Interviewer: Our target is a 2Fe-2S ferredoxin-type domain-containing protein from Spirochaetota, a kind of domain that typically carries an iron-sulfur cluster. The target sequence is: MARARLSYADRPAAEFETSLAMSILVSAGRAGVPLRHDCGGKAQCGTCRVRVISGTISPMADRERARLHAVRAGNDERLACQARAGSDLVLEAVLPLGAAEKNRGPRGGQA
The binder is an antibody Fv, with a heavy chain (HC) and a light chain (LC), each numbered sequentially from its first residue. The starting sequence is: VH: QVQLVQSGAEVKKPGSSVKVSCKASGGSSNYQRFSWVRQAPGQGLEWMGSIYLTSGNTNYAQKFQGRVTITADESTSTAYMELSSLRSEDTAVYYCARGSRYYFAHWGQGTLVTVSS VL: DIQMTQSPSSVSASVGDRVTITCRASQGINALLNWYQQKPGKAPKLLIYAAKRLGSGVPSRFSGSGSGTDFTLTISSLQPEDFATYYCQQSFSGYTFGQGTKVEIK

Co-folded model of the target and the binder:
């Protein structure tokens, strides 16, 4: 099993187990590691964006590419709801969780 | 695209303080972290500290702990660095940089601070 | 603090040469190593992050490699605009820069 380290603007970094079997978002959720996903992991919002610092990550499908383009994501960004780890990862959440996200708990609401 | 514009050069006396500003402009940015890095004349680069714009959380290099204060104003996308108890060896160009936790993607033009009696 | 040692301190080279600069960390840094280019009177510019990933707009003649404690920046065919000072920097624990390597005209 691969491990990911996820850094945030507004809380301490967390580590969690990942695999090619599930998305980064699902893996984080199973470990109680919070990450925004306002649309519920459907590639419709872009709030689950992570910056991939190091590691191998699954190929990008057209739906994901289109959403990343629509939100003007950087070249090293992926949607955590669509991407799967191919190796150990170092990640950074692009958006802060914010006070509203923290008040709703680790997985928050959905879109 | 993202531009970081710093305040102008300053000449200071030993024992005083200096406060340098760094304003981000040029559209929205996905980078939340401002960092301050200085370079004495003819010398290398030295990280002083960083701040996350939205939370205000700071991290300081041990060498500067107690002398440096980094603050930010999220409404204006501006970071500030204040260095106190200035000495002649604090003469340097002070850069702000914006990036991830892991790299400095964009750099300001630098602010020369000269400390002399 | 993690110390970063670059070598050489300077290199004298001609346009078209292959230039290699090394950087050694005092402990393992999990490939969290960046390279910056700085020209006189200018701010540093990000070239490479996470040992091998190219920064935005950086020409492909620049490449990075390494893991653990030993890292290399390579310029495959030196161009006139590449004469500058190059700094490595770890981002594993705080941030520490190497002392710099000046690449100058032979």
Where on the target does the binder sit?

Designer: On two target strands, around Arg49-Ser54 and Val90-Ala93, plus nearby loops holding Ala9, Asp10, Asp76 and Val94-Pro96. The surface mixes greasy residues, such as target Ile53 and Val90, with charged ones, such as target Arg51 and Glu92. All structures and outcomes here are computed, not measured, and real binding may differ.

Interviewer: Trial 1 makes the changes HC Tyr31Leu/Ser55Phe. What happens?

Designer: Predicted binding is much weaker, so the parent sequence stays as it is. In the parent, Tyr31 in CDR-H1 lies against target Arg51. The side chain of Ser55, in CDR-H2, hydrogen-bonds the backbone of target Ala9 and touches target Asp10. With both changed, the model has no placement it trusts, so new contacts can't be read. Bulky Phe55 cannot replace serine's hydrogen bond, which may be part of the problem.

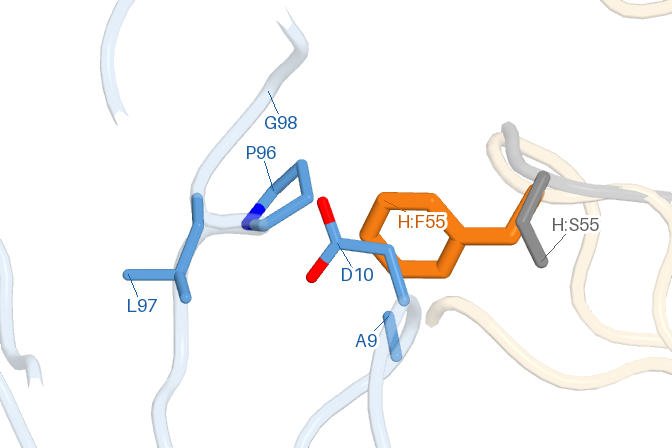
Close-up of HC Ser55Phe laid onto the earlier pose, with the old side chain gray, the new one orange and target residues including Ala9, Asp10 and Pro96 blue. These views use one predicted model apiece and draw its polar contacts as dashes; the discussion ignores those that don't recur across predictions.

Interviewer: Trial 2 pairs HC Asn30Ile with Tyr31Asp. How does that fare?

Designer: Predicted affinity decreases sharply, and the parent sequence is kept. Asn30, also in CDR-H1, uses its backbone to hydrogen-bond target Arg51 and rests on target Val94. Neither new residue can be placed reliably. Asp31 might seem a good partner for positive Arg51, but it lacks tyrosine's broad ring, and that loss may matter more.

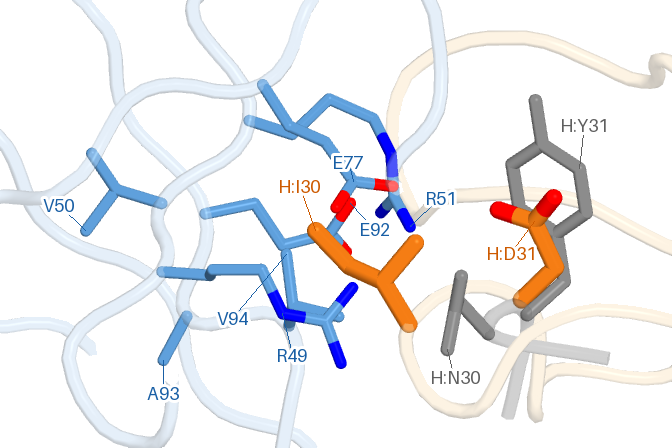
Close-up of HC Asn30Ile/Tyr31Asp laid onto the earlier pose, near target Arg51, Glu92 and Val94.

Interviewer: Trial 3 tries HC Tyr31Arg/Tyr102His. What is the effect?

Designer: The pair is predicted to be very harmful; the parent sequence doesn't change. Tyr102 sits in CDR-H3, where it hydrogen-bonds target Ser7 and covers target Ile53 and Val90. The model gives no dependable position for either replacement. A plausible factor is repulsion, since Arg31 brings a positive charge towards target Arg51.

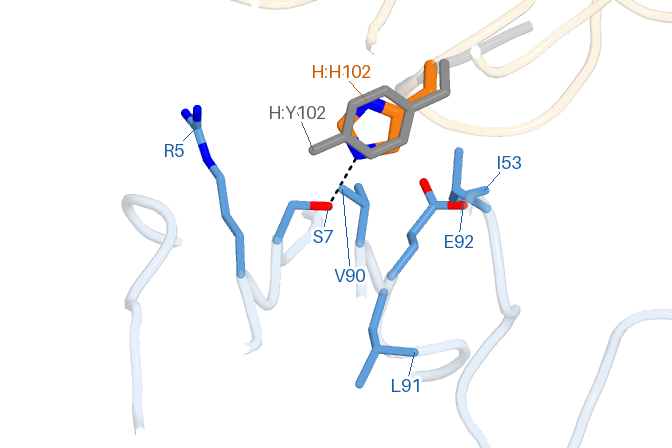
Close-up of HC Tyr102His, near target Ser7, Ile53 and Val90.

Interviewer: In trial 4 the changes are HC Thr54Leu/Ser55Asn, side by side in CDR-H2. Do they matter?

Designer: Yes, predicted binding is weaker, though without the collapse of the earlier trials, and the parent sequence stays. Thr54 makes only slight contact with target Ala9 and Pro96, whereas Leu54 rests firmly on Pro96. Asn55, however, keeps just a light touch on target Ala9 and Asp10, without serine's hydrogen bond. HC Gln32 also loses its contact with Ala9, while HC Ser100 gains a hydrogen bond to target Glu92. The extra greasy contact probably doesn't repay what is lost around Ala9.

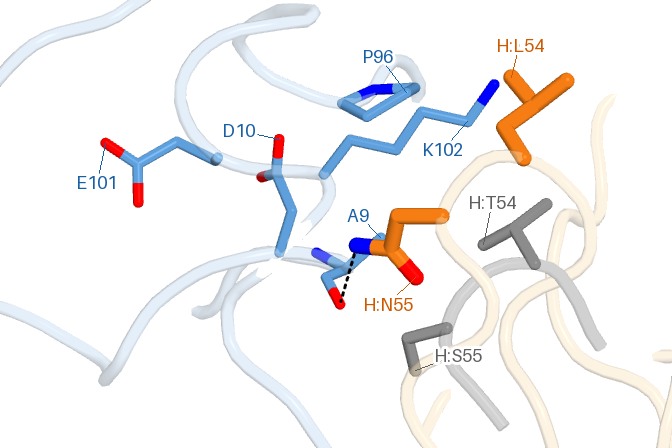
Close-up of HC Thr54Leu/Ser55Asn, near target Ala9, Asp10 and Pro96.

Interviewer: Trial 5 combines HC Ser55Asp with Tyr103Trp. What do the predictions say?

Designer: Predicted affinity falls steeply, so neither change is carried forward. Tyr103, in CDR-H3, lies against target Arg51 and Ile53 and hydrogen-bonds target Asp76. No trustworthy arrangement emerges for the variant. One likely contributor is charge: Asp55 would bring a negative group close to target Asp10, which is also negative.

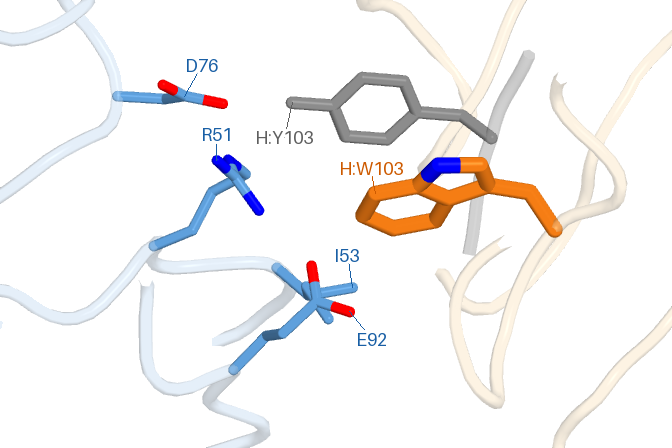
Close-up of HC Tyr103Trp, near target Arg51, Ile53 and Asp76.

Interviewer: Trial 6 has three changes: HC Tyr52Trp/Tyr102Trp and LC Leu32Gly. What follows?

Designer: Together they are predicted to be strongly harmful, and the parent sequence remains. Tyr52, in CDR-H2, rests on target Ala9; Tyr102 has the Ser7, Ile53 and Val90 contacts already described; LC Leu32, in CDR-L1, only grazes target Ile53. The new contacts can't be read with any confidence. Tryptophan is larger than tyrosine, so crowding is possible, but the trial can't separate the three changes.

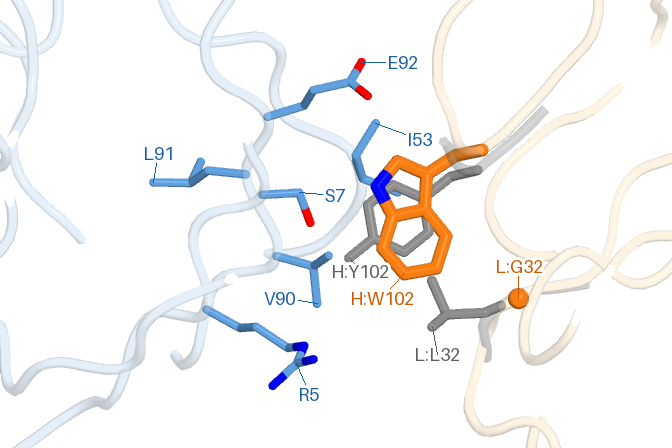
Close-up of HC Tyr102Trp and LC Leu32Gly, near target Ser7, Ile53 and Val90.

Interviewer: Trial 7 moves to the light chain, with LC Asn30Ser/Phe92Asp. What is the result?

Designer: Predicted affinity increases, and both changes enter the parent sequence. Phe92, in CDR-L3, has no lasting contact with the target, but Asp92 forms a salt bridge with target Arg5. Residue 30, in CDR-L1, makes no stable contact as either Asn or Ser. The gain therefore most likely comes from pairing opposite charges at position 92, though the two changes aren't tested apart.

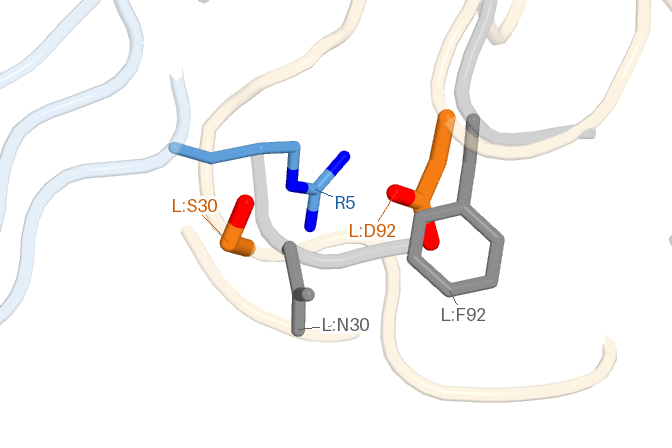
Close-up of LC Asn30Ser/Phe92Asp, near target Arg5.

Interviewer: Trial 8 changes HC Arg101His/Tyr102Thr and LC Arg53Tyr. How does it compare with the new parent?

Designer: Predicted binding is far weaker, and the parent sequence holds. Arg101, in CDR-H3, hydrogen-bonds target Glu92 through its backbone. Tyr102 covers target Ile53 and Val90, and the side chain of LC Arg53, in CDR-L2, hydrogen-bonds the backbone of target Val52 and Ile53. The model can't settle the altered residues. Threonine is probably too small to cover the greasy surface that Tyr102 covers.

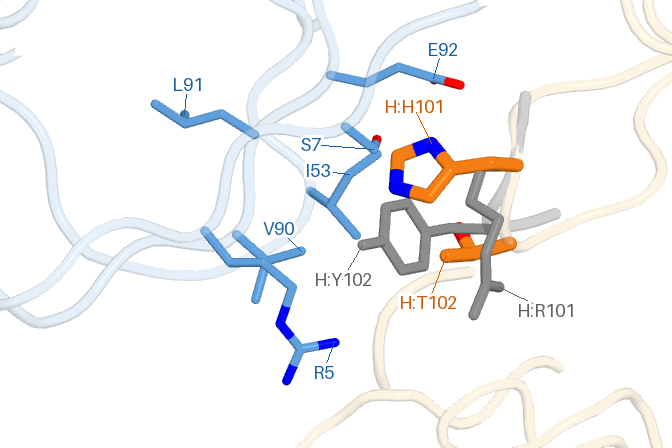
Close-up of HC Arg101His/Tyr102Thr laid onto the earlier pose, near target Ser7, Ile53, Val90 and Glu92.

Interviewer: Trial 9 makes HC Gln32Lys and LC Asp92Leu. What do those do?

Designer: Predicted affinity decreases, so the parent sequence keeps Gln32 and Asp92. Gln32, in CDR-H1, rests on target Ala9, and Lys32 finds no stable partner. Leu92 is uncharged and cannot keep the salt bridge to target Arg5. Both losses may contribute.

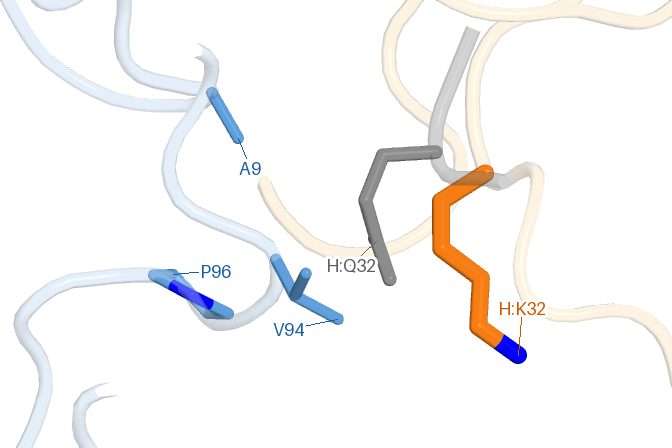
Close-up of HC Gln32Lys, near target Ala9, Val94 and Pro96.

Interviewer: Trial 10 pairs HC Tyr52Phe with LC Ala50Lys. Is that tolerated?

Designer: No, the pair is predicted to be severely harmful, and the parent sequence stands. Tyr52 lies on target Ala9, and LC Ala50, in CDR-L2, sits against target Ile53. The variant's contacts are too uncertain to interpret. Phe52 removes only a hydroxyl, whereas Lys50 puts a long, charged chain beside a greasy residue, so Lys50 is the likelier culprit, though this isn't isolated.

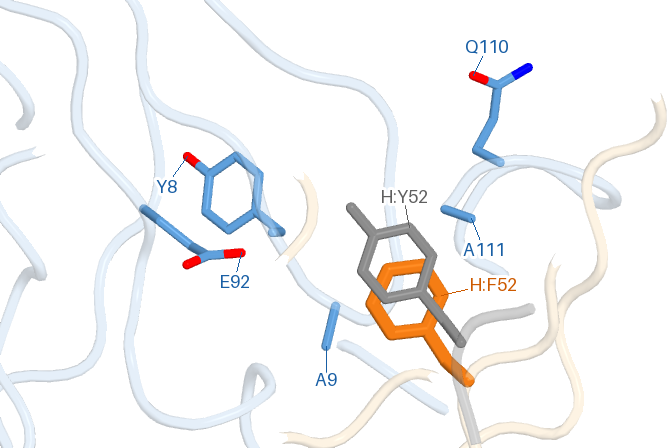
Close-up of HC Tyr52Phe, near target Tyr8, Ala9 and Glu92.

Interviewer: Trial 11 changes three heavy-chain residues, HC Tyr52Lys/Arg101Gly/Tyr102Asn. What happens there?

Designer: Predicted binding weakens drastically, leaving the parent sequence in place. The parent has Tyr52 on target Ala9, the Arg101 backbone bonded to target Glu92, and Tyr102 over target Ile53 and Val90. None of the replacements has a reliable position. The set removes two aromatic rings at once, which probably strips away much of the contact surface.

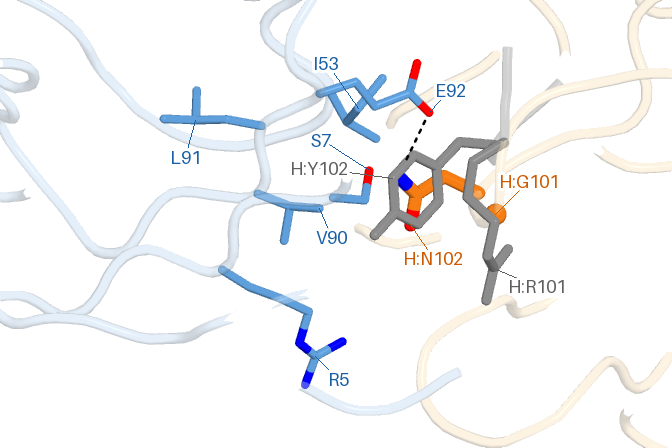
Close-up of HC Arg101Gly/Tyr102Asn, near target Ile53, Val90 and Glu92.

Interviewer: Trial 12 makes HC Thr54Val and LC Ala31Val/Arg53Lys. What is predicted?

Designer: Predicted binding is stronger, and all three changes join the parent sequence. Val54 settles against target Pro96, which Thr54 only brushes. The side chain of LC Lys53 keeps the hydrogen bonds that Arg53 makes to the backbone of target Val52 and Ile53. LC residue 31, in CDR-L1, touches target Ser54 only lightly before and after. HC Tyr103 also gains a hydrogen bond to target Arg51. Better greasy contact at Pro96 may help, but the trial doesn't say which change does the work.

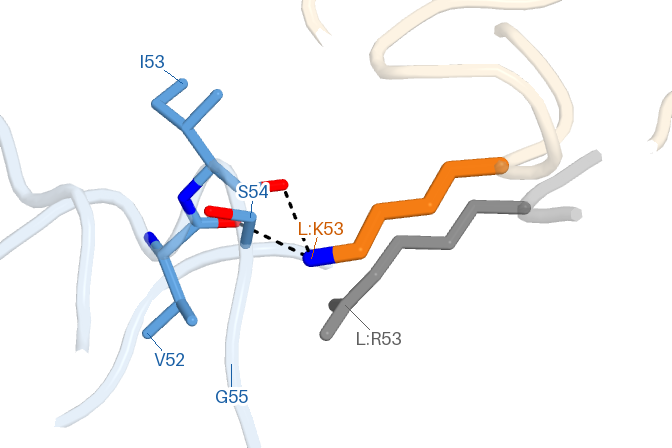
Close-up of LC Arg53Lys, near target Val52, Ile53 and Gly55.

Interviewer: Trial 13 puts two tyrosines into CDR-H1, HC Gln32Tyr/Arg33Tyr. How does that turn out?

Designer: Predicted affinity increases, and both tyrosines are carried forward. The binder resettles on the target. Gln32 rests on target Ala9 and Pro96, while Tyr32 lies against target Arg51. Arg33 only skims target Ala111, but Tyr33 sits on Ala9. Neighboring Tyr31 moves off the face of Arg51, hydrogen-bonds it through its backbone instead, and now reaches target Val94 and Leu95. Some contacts go, including Asn30 with Val94 and Ser55's hydrogen bond to Ala9. The added aromatic surface probably outweighs them.

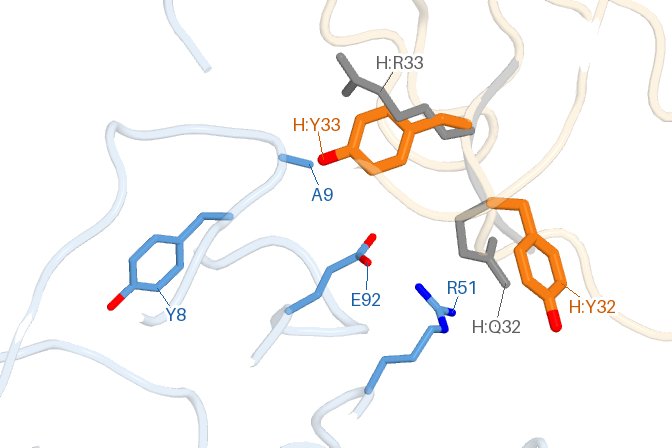
Close-up of HC Gln32Tyr/Arg33Tyr, with the old binder laid onto the new pose, near target Ala9, Arg51 and Glu92.

Interviewer: Trial 14 makes HC Tyr33Gln/Thr58Ala and LC Asp92Phe. What changes?

Designer: Predicted affinity drops heavily, and the parent sequence is retained. Gln33 loses the contact with target Ala9, and Phe92 cannot form the salt bridge with target Arg5. Thr58, in CDR-H2, has no lasting contact as either Thr or Ala. The binder shifts as well: Tyr31 gives up target Val94 and Leu95 and returns to Arg51, while Asn30 regains its contacts with Arg51 and Val94. Losing both the ring and the charge pair is a reasonable explanation.

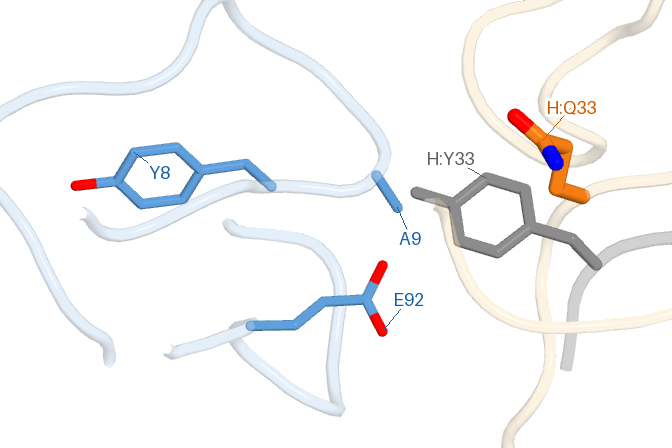
Close-up of HC Tyr33Gln, near target Tyr8, Ala9 and Glu92.

Interviewer: Trial 15 is HC Tyr33Phe/Ser55Gly. Does it improve on the parent?

Designer: It doesn't; predicted binding is weaker, so the parent sequence stays. Phe33 retains a ring, yet its contact with target Ala9 disappears. Gly55 loses the contact Ser55 makes with target Pro96. Tyr31 and Asn30 again shift as in trial 14. The tyrosine hydroxyl may help hold this arrangement, but Gly55, with no side chain, could equally be responsible.

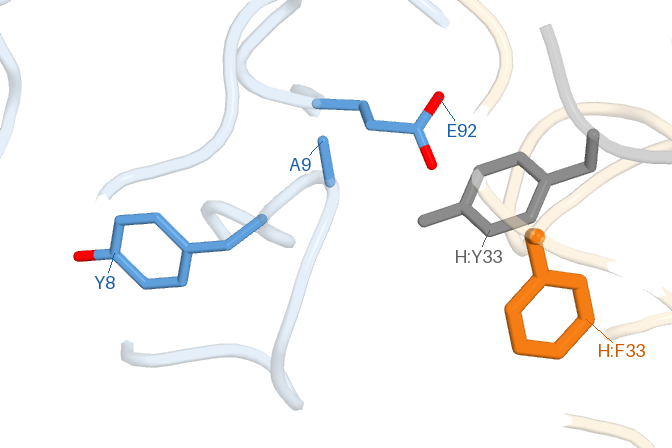
Close-up of HC Tyr33Phe, near target Tyr8, Ala9 and Glu92.

Interviewer: Trial 16 changes HC Tyr31Trp/Tyr33Thr/Thr58Met. What is the outcome?

Designer: The set is predicted to be highly harmful, and none of it is kept. Trp31 loses the contacts with target Arg51, Val94 and Leu95, and Thr33 loses target Ala9. Residue 58 is without stable contact throughout. In the shifted placement, Tyr52 drops its hydrogen bond to the backbone of Val94, and Asn57 leaves Ala9. New contacts appear, including Tyr102 with target Ser7 and LC Tyr49 with target Asp76, but they don't seem to compensate. Small Thr33 probably covers too little surface.

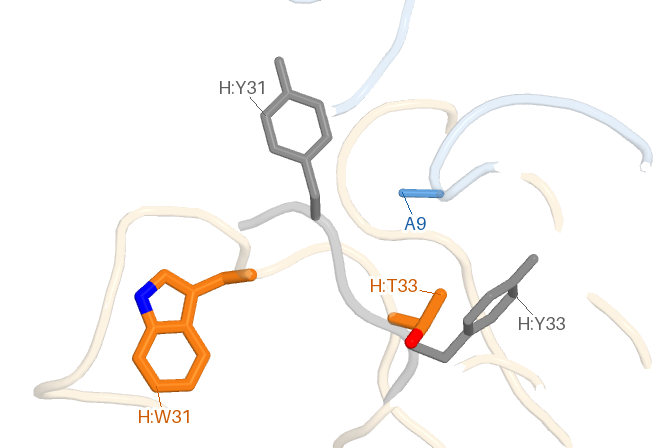
Close-up of HC Tyr31Trp/Tyr33Thr, with the old binder laid onto the new pose, near target Ala9.

Interviewer: Trial 17 makes HC Asn57Arg/Asn59Leu/Ser100Lys. What do the predictions show?

Designer: Predicted binding is much weaker, and the parent sequence is unchanged. Asn57, in CDR-H2, sits on target Ala9 and Asp10. Asn59 has no stable contact, and Ser100, in CDR-H3, lightly meets target Arg51, Ile53 and Glu92. The variant yields no placement worth reading in detail. Arg57 and Lys100 are both much longer than the residues they replace, so crowding is a fair guess.

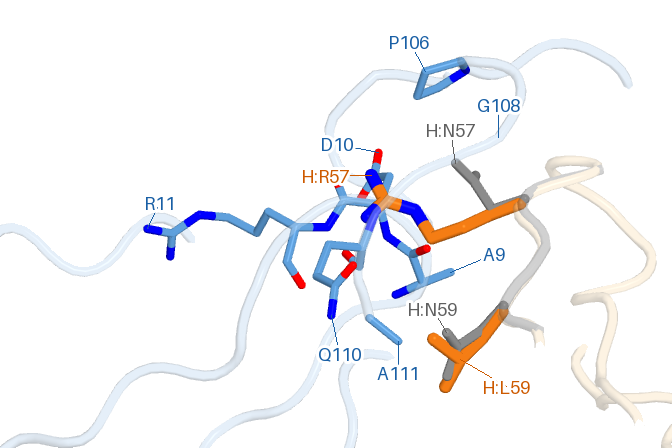
Close-up of HC Asn57Arg/Asn59Leu laid onto the earlier pose, near target Ala9, Asp10 and Arg11.

Interviewer: Trial 18 combines HC Tyr33Phe/Tyr52Trp/Arg101Gly. Where does that lead?

Designer: To a large decrease in predicted affinity, so the parent sequence survives. Phe33 again loses target Ala9. Trp52 moves away from Ala9 and Val94 to target Asp10, Arg11 and Pro12, and Gly101 loses the backbone hydrogen bond to target Glu92. Tyr32 picks up Ala9, Asp10 and Pro96, but Tyr31 loses Arg51, Val94 and Leu95. The larger Trp52 may favor this different placement, though the three changes can't be separated.

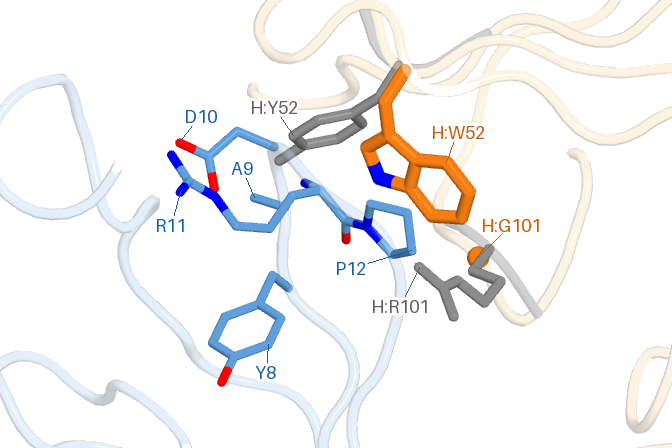
Close-up of HC Tyr52Trp/Arg101Gly, with the old binder laid onto the new pose, near target Ala9, Asp10, Arg11 and Pro12.

Interviewer: Which sequence ends up best?

Designer: The parent formed in trial 13, whose predicted binding is far stronger than the start's. It carries HC Gln32Tyr/Arg33Tyr/Thr54Val and LC Asn30Ser/Ala31Val/Arg53Lys/Phe92Asp. The final sequence is: VH: QVQLVQSGAEVKKPGSSVKVSCKASGGSSNYYYFSWVRQAPGQGLEWMGSIYLVSGNTNYAQKFQGRVTITADESTSTAYMELSSLRSEDTAVYYCARGSRYYFAHWGQGTLVTVSS VL: DIQMTQSPSSVSASVGDRVTITCRASQGISVLLNWYQQKPGKAPKLLIYAAKKLGSGVPSRFSGSGSGTDFTLTISSLQPEDFATYYCQQSDSGYTFGQGTKVEIK

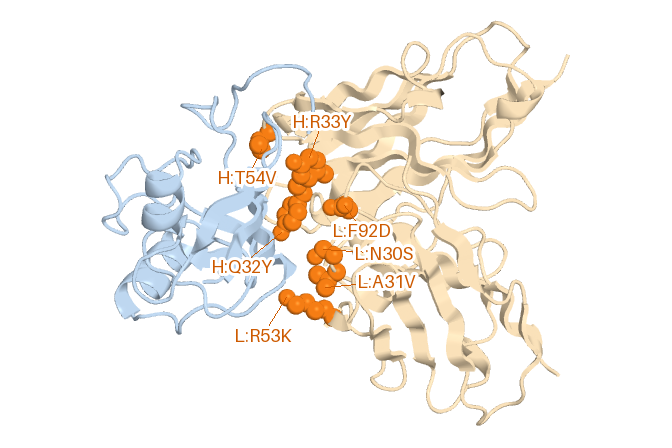
The whole final complex, with the target pale blue, the binder pale orange and the side chains that differ from the start shown as orange spheres.

Interviewer: So what does this target want from a binder?

Designer: Every trial mixes changes, so these are leanings in the predictions, not isolated effects.

They favor tyrosines at HC 31, 32 and 33, spread over target Arg51, Ala9, Val94 and Leu95. No replacement tried at 31 or 33 does better, even when it is aromatic. Tyrosine also looks best at HC 52, 102 and 103, where every set containing a substitute scores worse. At HC 101, arginine is worth keeping: its backbone meets target Glu92, and the sets with His or Gly fail.

In CDR-H2, a modest greasy residue such as valine suits HC 54, beside target Pro96. Small, polar serine is the safest choice at HC 55, since Phe, Asn, Asp and Gly all appear in losing sets. Asn57 is best left alone.

On the light chain, the predictions favor a negative charge at LC 92 to pair with target Arg5. They favor a basic side chain at LC 53 that can hydrogen-bond the target backbone near Ile53, and a small residue at LC 50.

What to avoid is removing tyrosines from the center, putting a positive charge at HC 31 near target Arg51 or a negative one at HC 55 near target Asp10, and assuming that one new greasy contact will pay for lost hydrogen bonds.